# Substitutions in a minibinder against SaV-like

The target is SaV-like, possibly a single domain of it: MKNEIQIDHPEHYQSDGIEVIDIIDNFNLNFNLGNSIKYILRADKKGNRKQDLQKALWYLNHELLKYNG

The starting design is a 94-residue minibinder: SAELDEMREFALTYVITVLKKGIENKGAFEEAIKNVKNKKAKDFLKKLYNIVYPDGAKEPSYSAKDIIDLIKALFSDPKLVKNFYEEGKEYFSN

Structure prediction before any mutation:
């Protein structure tokens, strides 16, 4: 019983990821905007900038669909 | 308050779109800034540009904290939010 709920994801929110969570929680960002910021902030740190910017774009495009009205 | 939240989301969508394109292409960032008419919104994007391209660097290099601090500043300034909301309406309608 002790360990059945102790399975945590690796903390990719450690020192540099805490700042993204702070934005999302403090400003109640919606899913698309939170992910867009997350991947933009990752793009400089992980050395996989093109892929992360493509992910950010995917979420930005989906947010923009809200404004097609 | 709900109206302000919607304006914040749209304003941020615009700012993040400019940021993403600017990280990919320094000249696109400079052009986006040039096309902003509101001085306060333009000055905010200039601060963001200097975070991404410090001292006119050719390659982007930025800290998450500096980006986050500017987003916090945006959300704490209802006039700036409104300015970006209005600029964004024009930006995305073209």
């Amino acid at each position: 019983m002790k360990n059945e709920i102790q399975i945590d994801h690796p903390e990719h929110y450690q020192s540099d990821g805490i700042e993204v969570i702070d934005i999302i929680d403090n400003f109640n960002l919606n899913f698309n905007l939170g992910n867009s910021i997350k991947y933009i902030l990752r793009a400089d740190k992980k050395g996989n900038r093109k892929q992360d910017l493509q992910k950010a774009l995917w979420y930005l495009n989906h947010e923009l669909l809200k404004y097609n009205g | 308050s709900a109206e302000l939240d919607e304006m914040r989301e749209f304003a941020l969508t615009y700012v993040i779109t400019v940021l993403k394109k600017g990280i990919e292409n320094k000249g696109a960032f400079e052009e986006a800034i040039k096309n902003v008419k509101n001085k306060k919104a333009k000055d905010f994007l200039k601060k963001l540009y200097n975070i991404v391209y410090p001292d006119g660097a050719k390659e982007p290099s930025y800290s998450a904290k500096d980006i986050i601090d500017l987003i916090k500043a945006l959300f704490s300034d209802p006039k700036l939010v409104k300015n970006f909301y209005e600029e964004g309406k024009e930006y995305f309608s073209n």

The site is mostly helical. Target Ile23, Phe27, Leu29, Leu33, Ile37, Ile40, Leu41, Leu53, Leu57, Leu60 and Leu64 form a hydrophobic surface, accompanied by charged residues such as Asp16, Asp44, Arg49 and Glu63. The binder meets it with helices 1, 4 and 5 and a loop.

All structures and binding effects here are computed, not measured. Each variant is compared with the template, meaning the best design so far.

## Isoleucine in place of Phe75

Binder Phe75, in helix 4, rests against target Phe27 and Leu29. With isoleucine, predicted affinity falls. The variant cannot be placed reliably, but a side chain branched next to the backbone may fit this patch poorly.

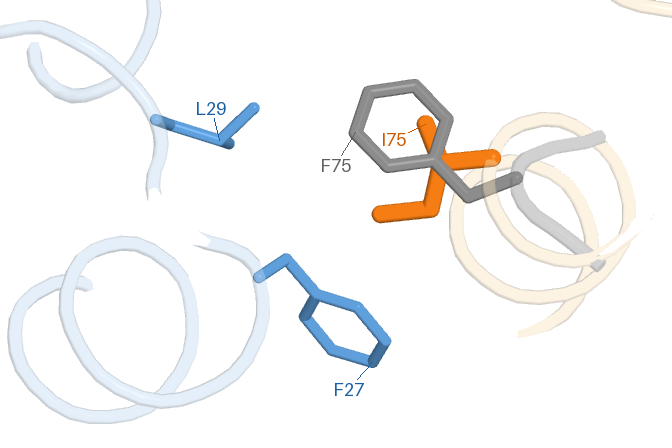
Isoleucine (orange) in place of binder Phe75 (gray), with target Phe27 and Leu29 (blue). These views use one predicted model apiece and draw its polar contacts as dashes; some don't hold up in repeat predictions, and the text doesn't count them.

## Glycine in place of Phe92

Binder Phe92 reaches from helix 5 to target Leu64. Glycine is computed to be highly unfavorable. No dependable pose emerges; removing the ring probably leaves a cavity, and glycine may also loosen the helix.

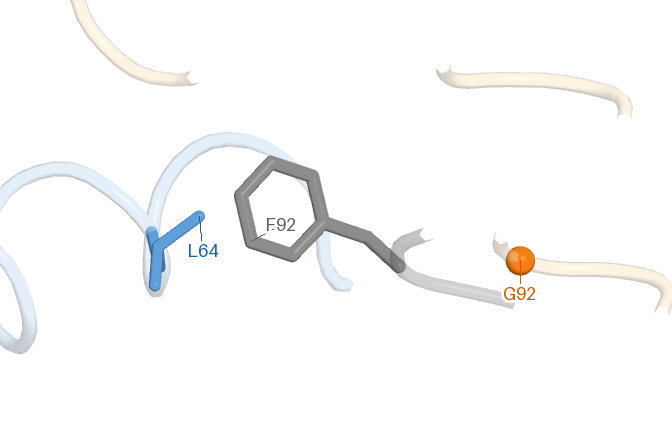
Glycine in place of Phe92, overlaid on the template's pose, with target Leu64.

## Isoleucine in place of Thr13, arginine in place of Ala64

Binder Thr13 (helix 1) touches target Glu63 and Leu64, while binder Ala64 (helix 4) touches target Leu41. The pair is predicted to weaken binding, and the new contacts are uncertain. Either larger side chain could crowd the interface.

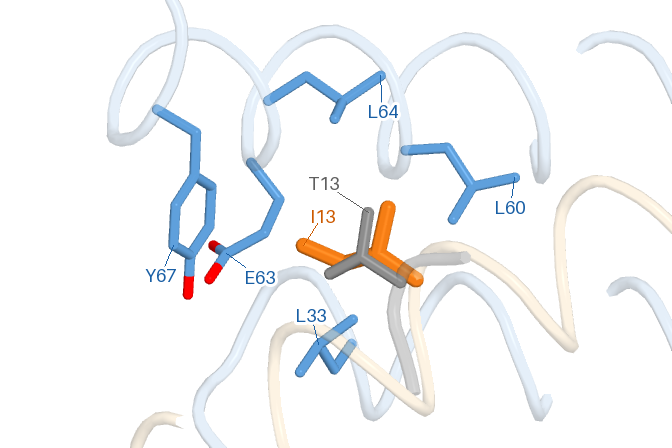
Isoleucine in place of Thr13, near target Leu60, Glu63 and Leu64.

## Tryptophan in place of Ile23, valine in place of Lys72

Binder Ile23 (helix 1) meets target Leu53. Binder Lys72 (helix 4) forms a salt bridge with target Asp22 and leans on target Phe27. Predicted affinity falls sharply, leaving no trustworthy pose. Tryptophan's bulk, the lost charge or valine's low helix propensity could each contribute.

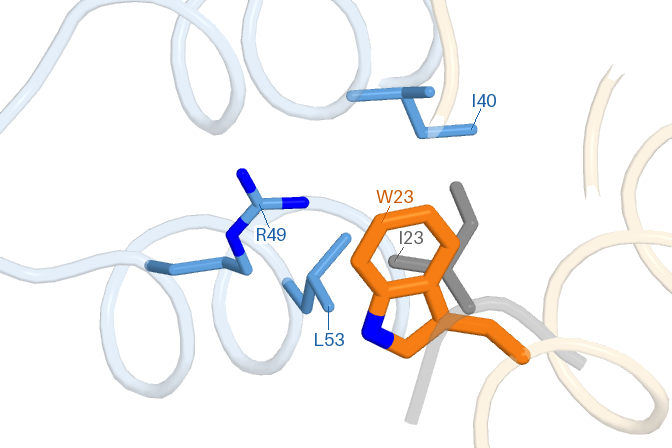
Tryptophan in place of binder Ile23, with target Ile40, Arg49 and Leu53.

## Valine in place of Phe10

In helix 1, binder Phe10 lies against target Tyr67. Valine is computed to be unfavorable. Its contacts are unresolved, but it is probably too short to replace the packing between two aromatic rings.

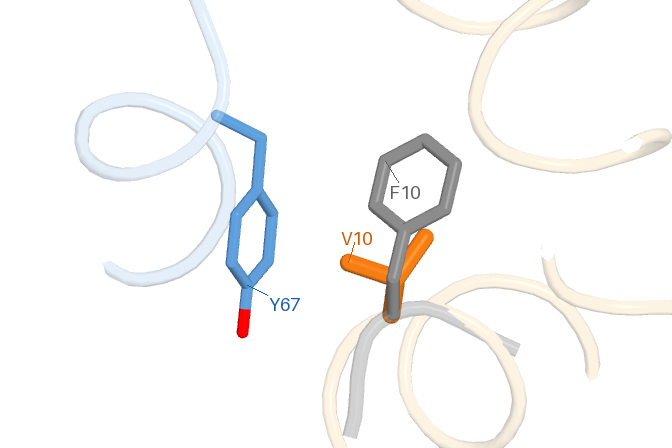
Valine in place of Phe10, with target Tyr67.

## Threonine in place of Tyr62

Binder Tyr62, in the loop, hydrogen-bonds to the backbone of target Ile40. It also touches target Asp44 and bonds to it through its own backbone. Threonine is predicted to weaken binding. The pose is uncertain, though threonine's hydroxyl presumably lacks the reach that the ring provides.

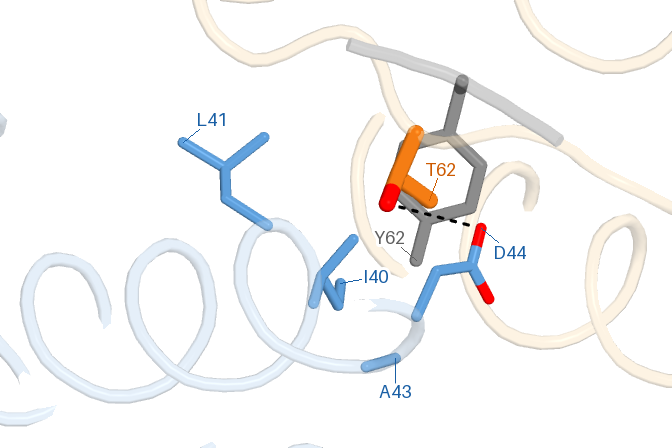
Threonine in place of Tyr62, near target Ile40 and Asp44.

## Histidine in place of Phe75

Histidine replaces the binder ring that covers target Phe27 and Leu29. Predicted affinity falls steeply. There is no reliable structure to inspect, but a polar ring is likely costly to bury against these hydrophobic residues.

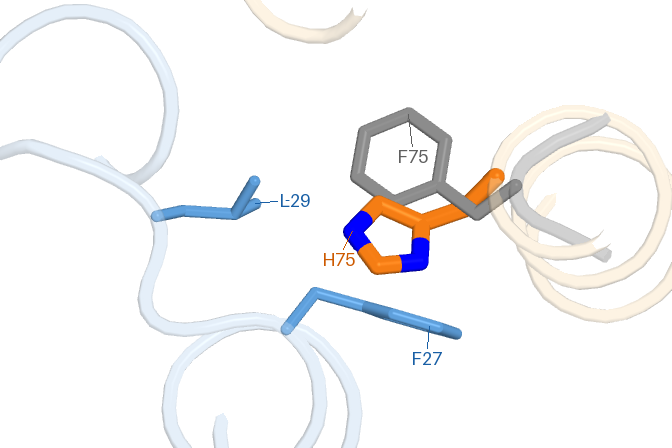
Histidine in place of Phe75, overlaid on the template's pose, with target Phe27 and Leu29.

## Phenylalanine in place of Thr13

Binder Thr13, against target Glu63 and Leu64, now changes alone. Phenylalanine is predicted to weaken binding greatly, and the binder's placement becomes unclear. Together with the isoleucine-containing variant, this suggests limited room at position 13.

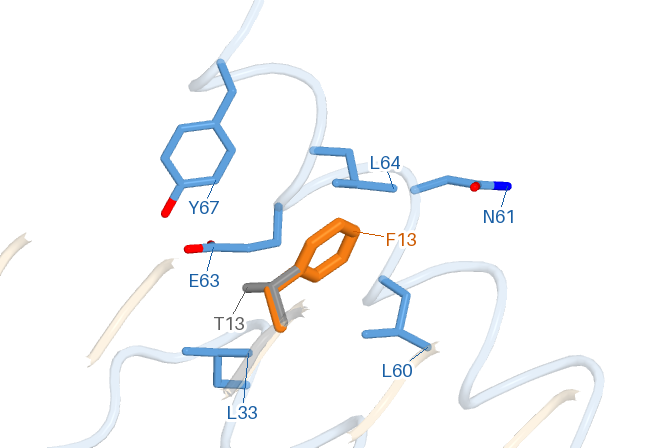
Phenylalanine in place of Thr13, overlaid on the template's pose, near target Glu63 and Leu64.

## Alanine in place of Lys20

Binder Lys20, in helix 1, lies across target Leu53 and Leu57. With alanine, predicted affinity rises sharply, and this variant becomes the template.

Ala20 touches target Ile40 and Leu57, and binder Ala64 gains contact with target Asp16. Lysine probably pays a penalty for holding a long, charged side chain against a hydrophobic patch. Alanine avoids that cost, suits a helix and may let the surfaces settle together.

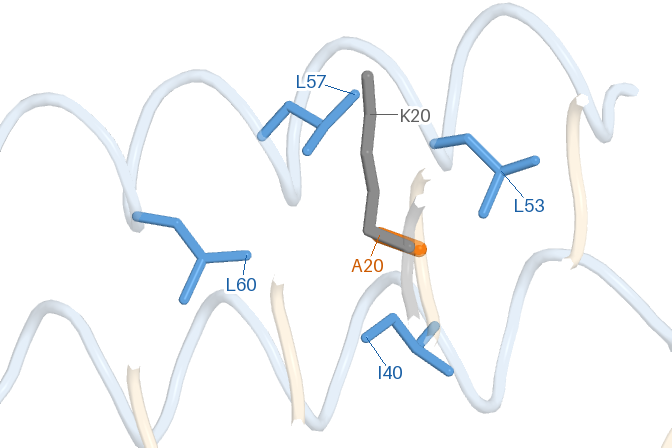
Alanine in place of Lys20, with target Ile40, Leu53, Leu57 and Leu60.

## Methionine in place of Arg8

Binder Arg8, in helix 1, has no persistent target contact in this template. The substitution is computed to be unfavorable. Methionine finds no lasting partner either. Elsewhere, binder Tyr62 regains a backbone hydrogen bond to target Asp44, and binder Ala64 leaves target Asp16. These contacts do not explain the result.

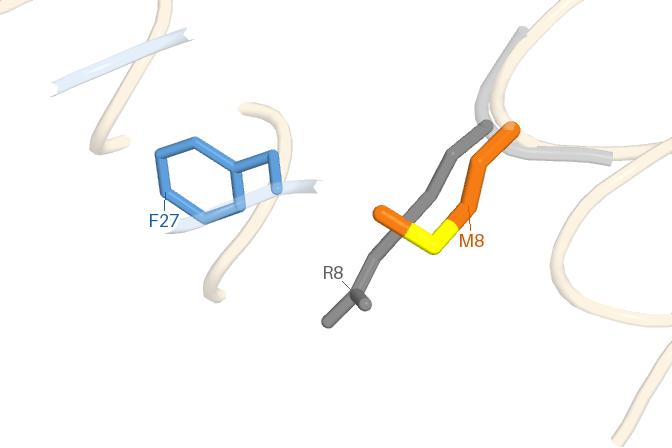
Methionine in place of Arg8, with target Phe27.

## Aspartate in place of Tyr62

In this template, binder Tyr62 lies against target Ile40 and Asp44 and hydrogen-bonds to the Ile40 backbone. Aspartate is predicted to weaken binding substantially.

Asp62 still touches target Asp44, but the hydrogen bond is gone and two negative charges now sit close together. Binder Ala64 and Ile71 also lose target Asp16 and Ile37, respectively. Repulsion probably compounds the loss of the ring.

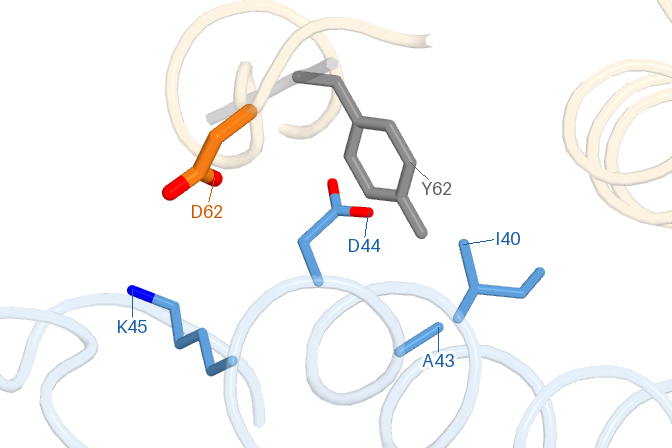
Aspartate in place of Tyr62, near target Ile40, Asp44 and Lys45.

## Isoleucine in place of Ala20, methionine in place of Ile71

Binder Ala20 contacts target Ile40 and Leu57, while binder Ile71 (helix 4) contacts target Ile23 and Ile37. The combination is computed to be strongly unfavorable.

Ile20 keeps alanine's partners and adds target Ala56, and binder Thr13 and Thr17 pick up target Leu60. Met71, however, makes no consistent target contact. Crowding at 20, lost packing at 71 or both could be responsible.

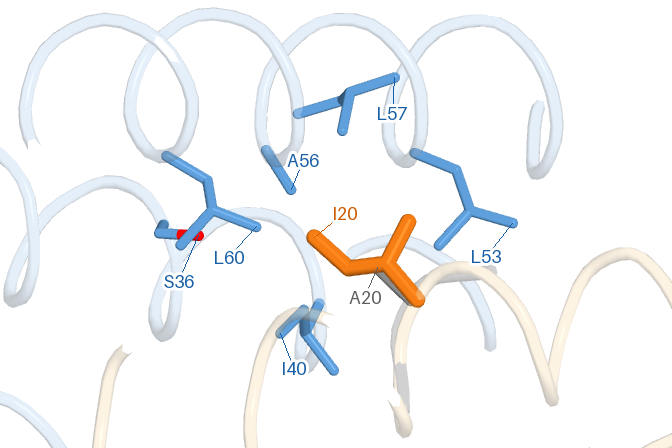
Isoleucine in place of Ala20, near target Ile40, Ala56 and Leu57.

## Leucine in place of Ile16

Binder Ile16, in helix 1, sits among target Ile37, Ile40 and Leu60. Leucine is predicted to strengthen binding and joins Ala20 in the template.

Leu16 touches the same residues, so the contacts alone do not explain the gain. Moving the branch one carbon away from the backbone may improve the fit, and leucine generally suits helices better than isoleucine.

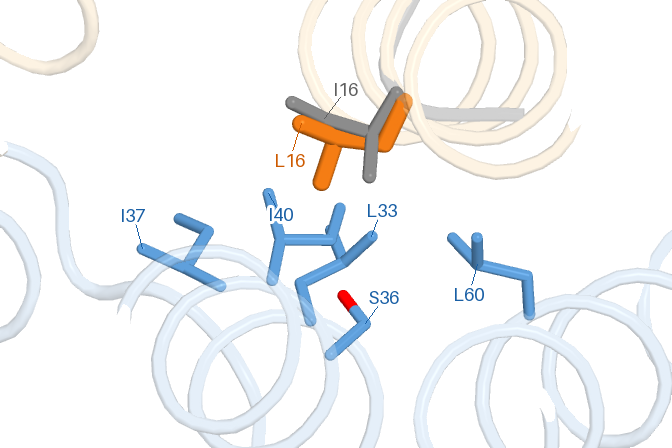
Leucine in place of Ile16, near target Ile37, Ile40 and Leu60.

## Glutamine in place of Asp5, leucine in place of Phe75

Binder Asp5 (helix 1) has no regular target partner, while binder Phe75 covers target Phe27 and Leu29. Predicted affinity rises, and both substitutions enter the template.

Gln5 hydrogen-bonds to the backbone of target Phe27 and Asn28, plausibly because it is longer than aspartate and can donate hydrogen bonds. Leu75 keeps both hydrophobic partners, without isoleucine's early branch or histidine's polarity. Binder Phe10 also gains a backbone hydrogen bond to target Tyr67. Neither substitution is tested alone, so the credit cannot be divided.

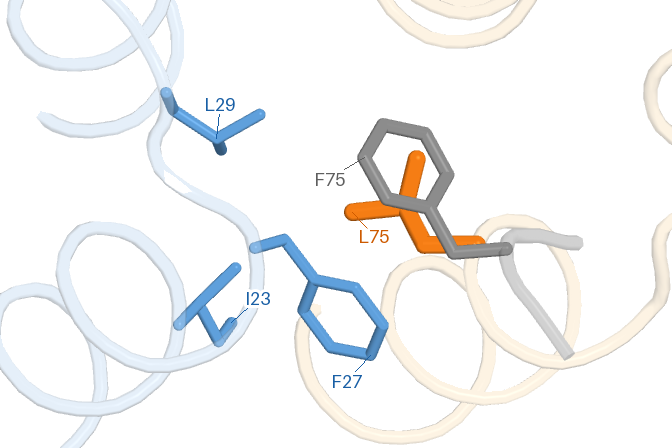
Leucine in place of Phe75, with target Ile23, Phe27 and Leu29.

## Phenylalanine in place of Tyr62, serine in place of Ala64

Binder Tyr62 bonds to the target's Ile40 backbone and touches its Asp44; binder Ala64 meets target Asp16 and Leu41. Predicted affinity is essentially unchanged, so the template stays.

Phe62 keeps the Asp44 contact without the hydrogen bond, while Ser64 hydrogen-bonds to target Asp16. Binder Phe10 loses its bond to target Tyr67, and binder Glu59 its salt bridge with target Arg49. Gains and losses may cancel, or the ring at 62 may matter more than its hydroxyl.

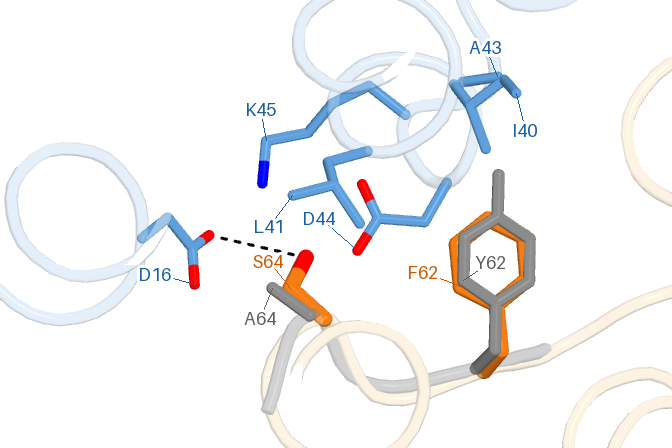
Phenylalanine in place of Tyr62 and serine in place of Ala64, near target Asp16, Ile40 and Asp44.

## Phenylalanine in place of Ala20

A ring replaces the small binder side chain facing target Ile40 and Leu57. Predicted affinity falls by a wide margin.

Phe20 touches target Ile40, Leu53, Ala56, Leu57 and Leu60, and binder Glu9 gains a hydrogen bond to target Asn30. Yet binder Lys21 loses target Leu57, and binder Glu59 and Pro60 lose target Arg49. The ring probably acts as a wedge, gaining contacts at its neighbors' expense.

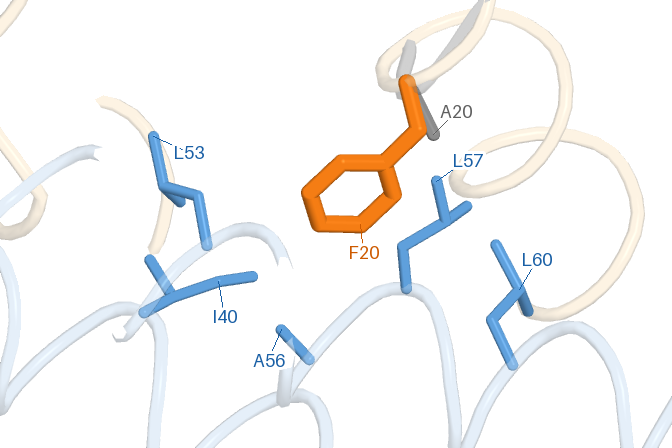
Phenylalanine in place of Ala20, with the template overlaid on the new pose, near target Ile40, Leu53 and Leu57.

## The best design and what the target wants

The best design carries Gln5, Leu16, Ala20 and Leu75, with a confidently modelled interface and predicted binding far stronger than at the start: SAELQEMREFALTYVLTVLAKGIENKGAFEEAIKNVKNKKAKDFLKKLYNIVYPDGAKEPSYSAKDIIDLIKALLSDPKLVKNFYEEGKEYFSN

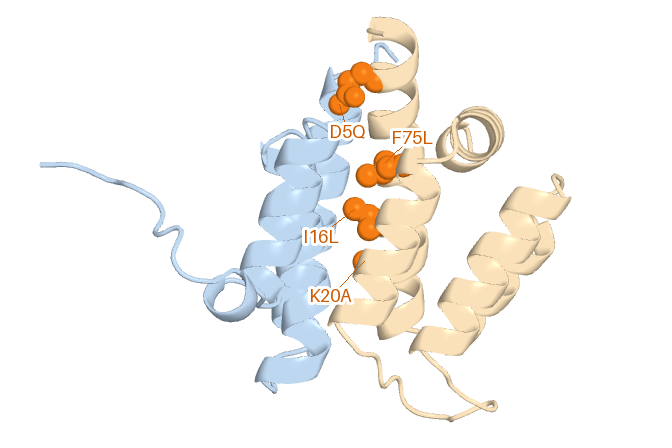
The final complex, with the target pale blue, the binder pale orange and the substituted side chains as orange spheres.

The predictions favor a closely fitted hydrophobic face. On binder helix 1, that means small alanine at 20 against target Ile40 and Leu57, leucine at 16, compact threonine at 13 and an aromatic ring at 10. On helix 4, they favor keeping Ile71 and a nonpolar residue at 75, where leucine does best in combination with glutamine at 5. They also favor retaining the rings at 62 and 92, against target Asp44 and Leu64.

The predictions argue against lysine or bulk at 20, bulk at 13, histidine or isoleucine at 75, short or acidic residues at 62, and trimming 10 or 92. They also support keeping binder Arg8 and, on evidence from a paired substitution only, binder Ile23 and Lys72.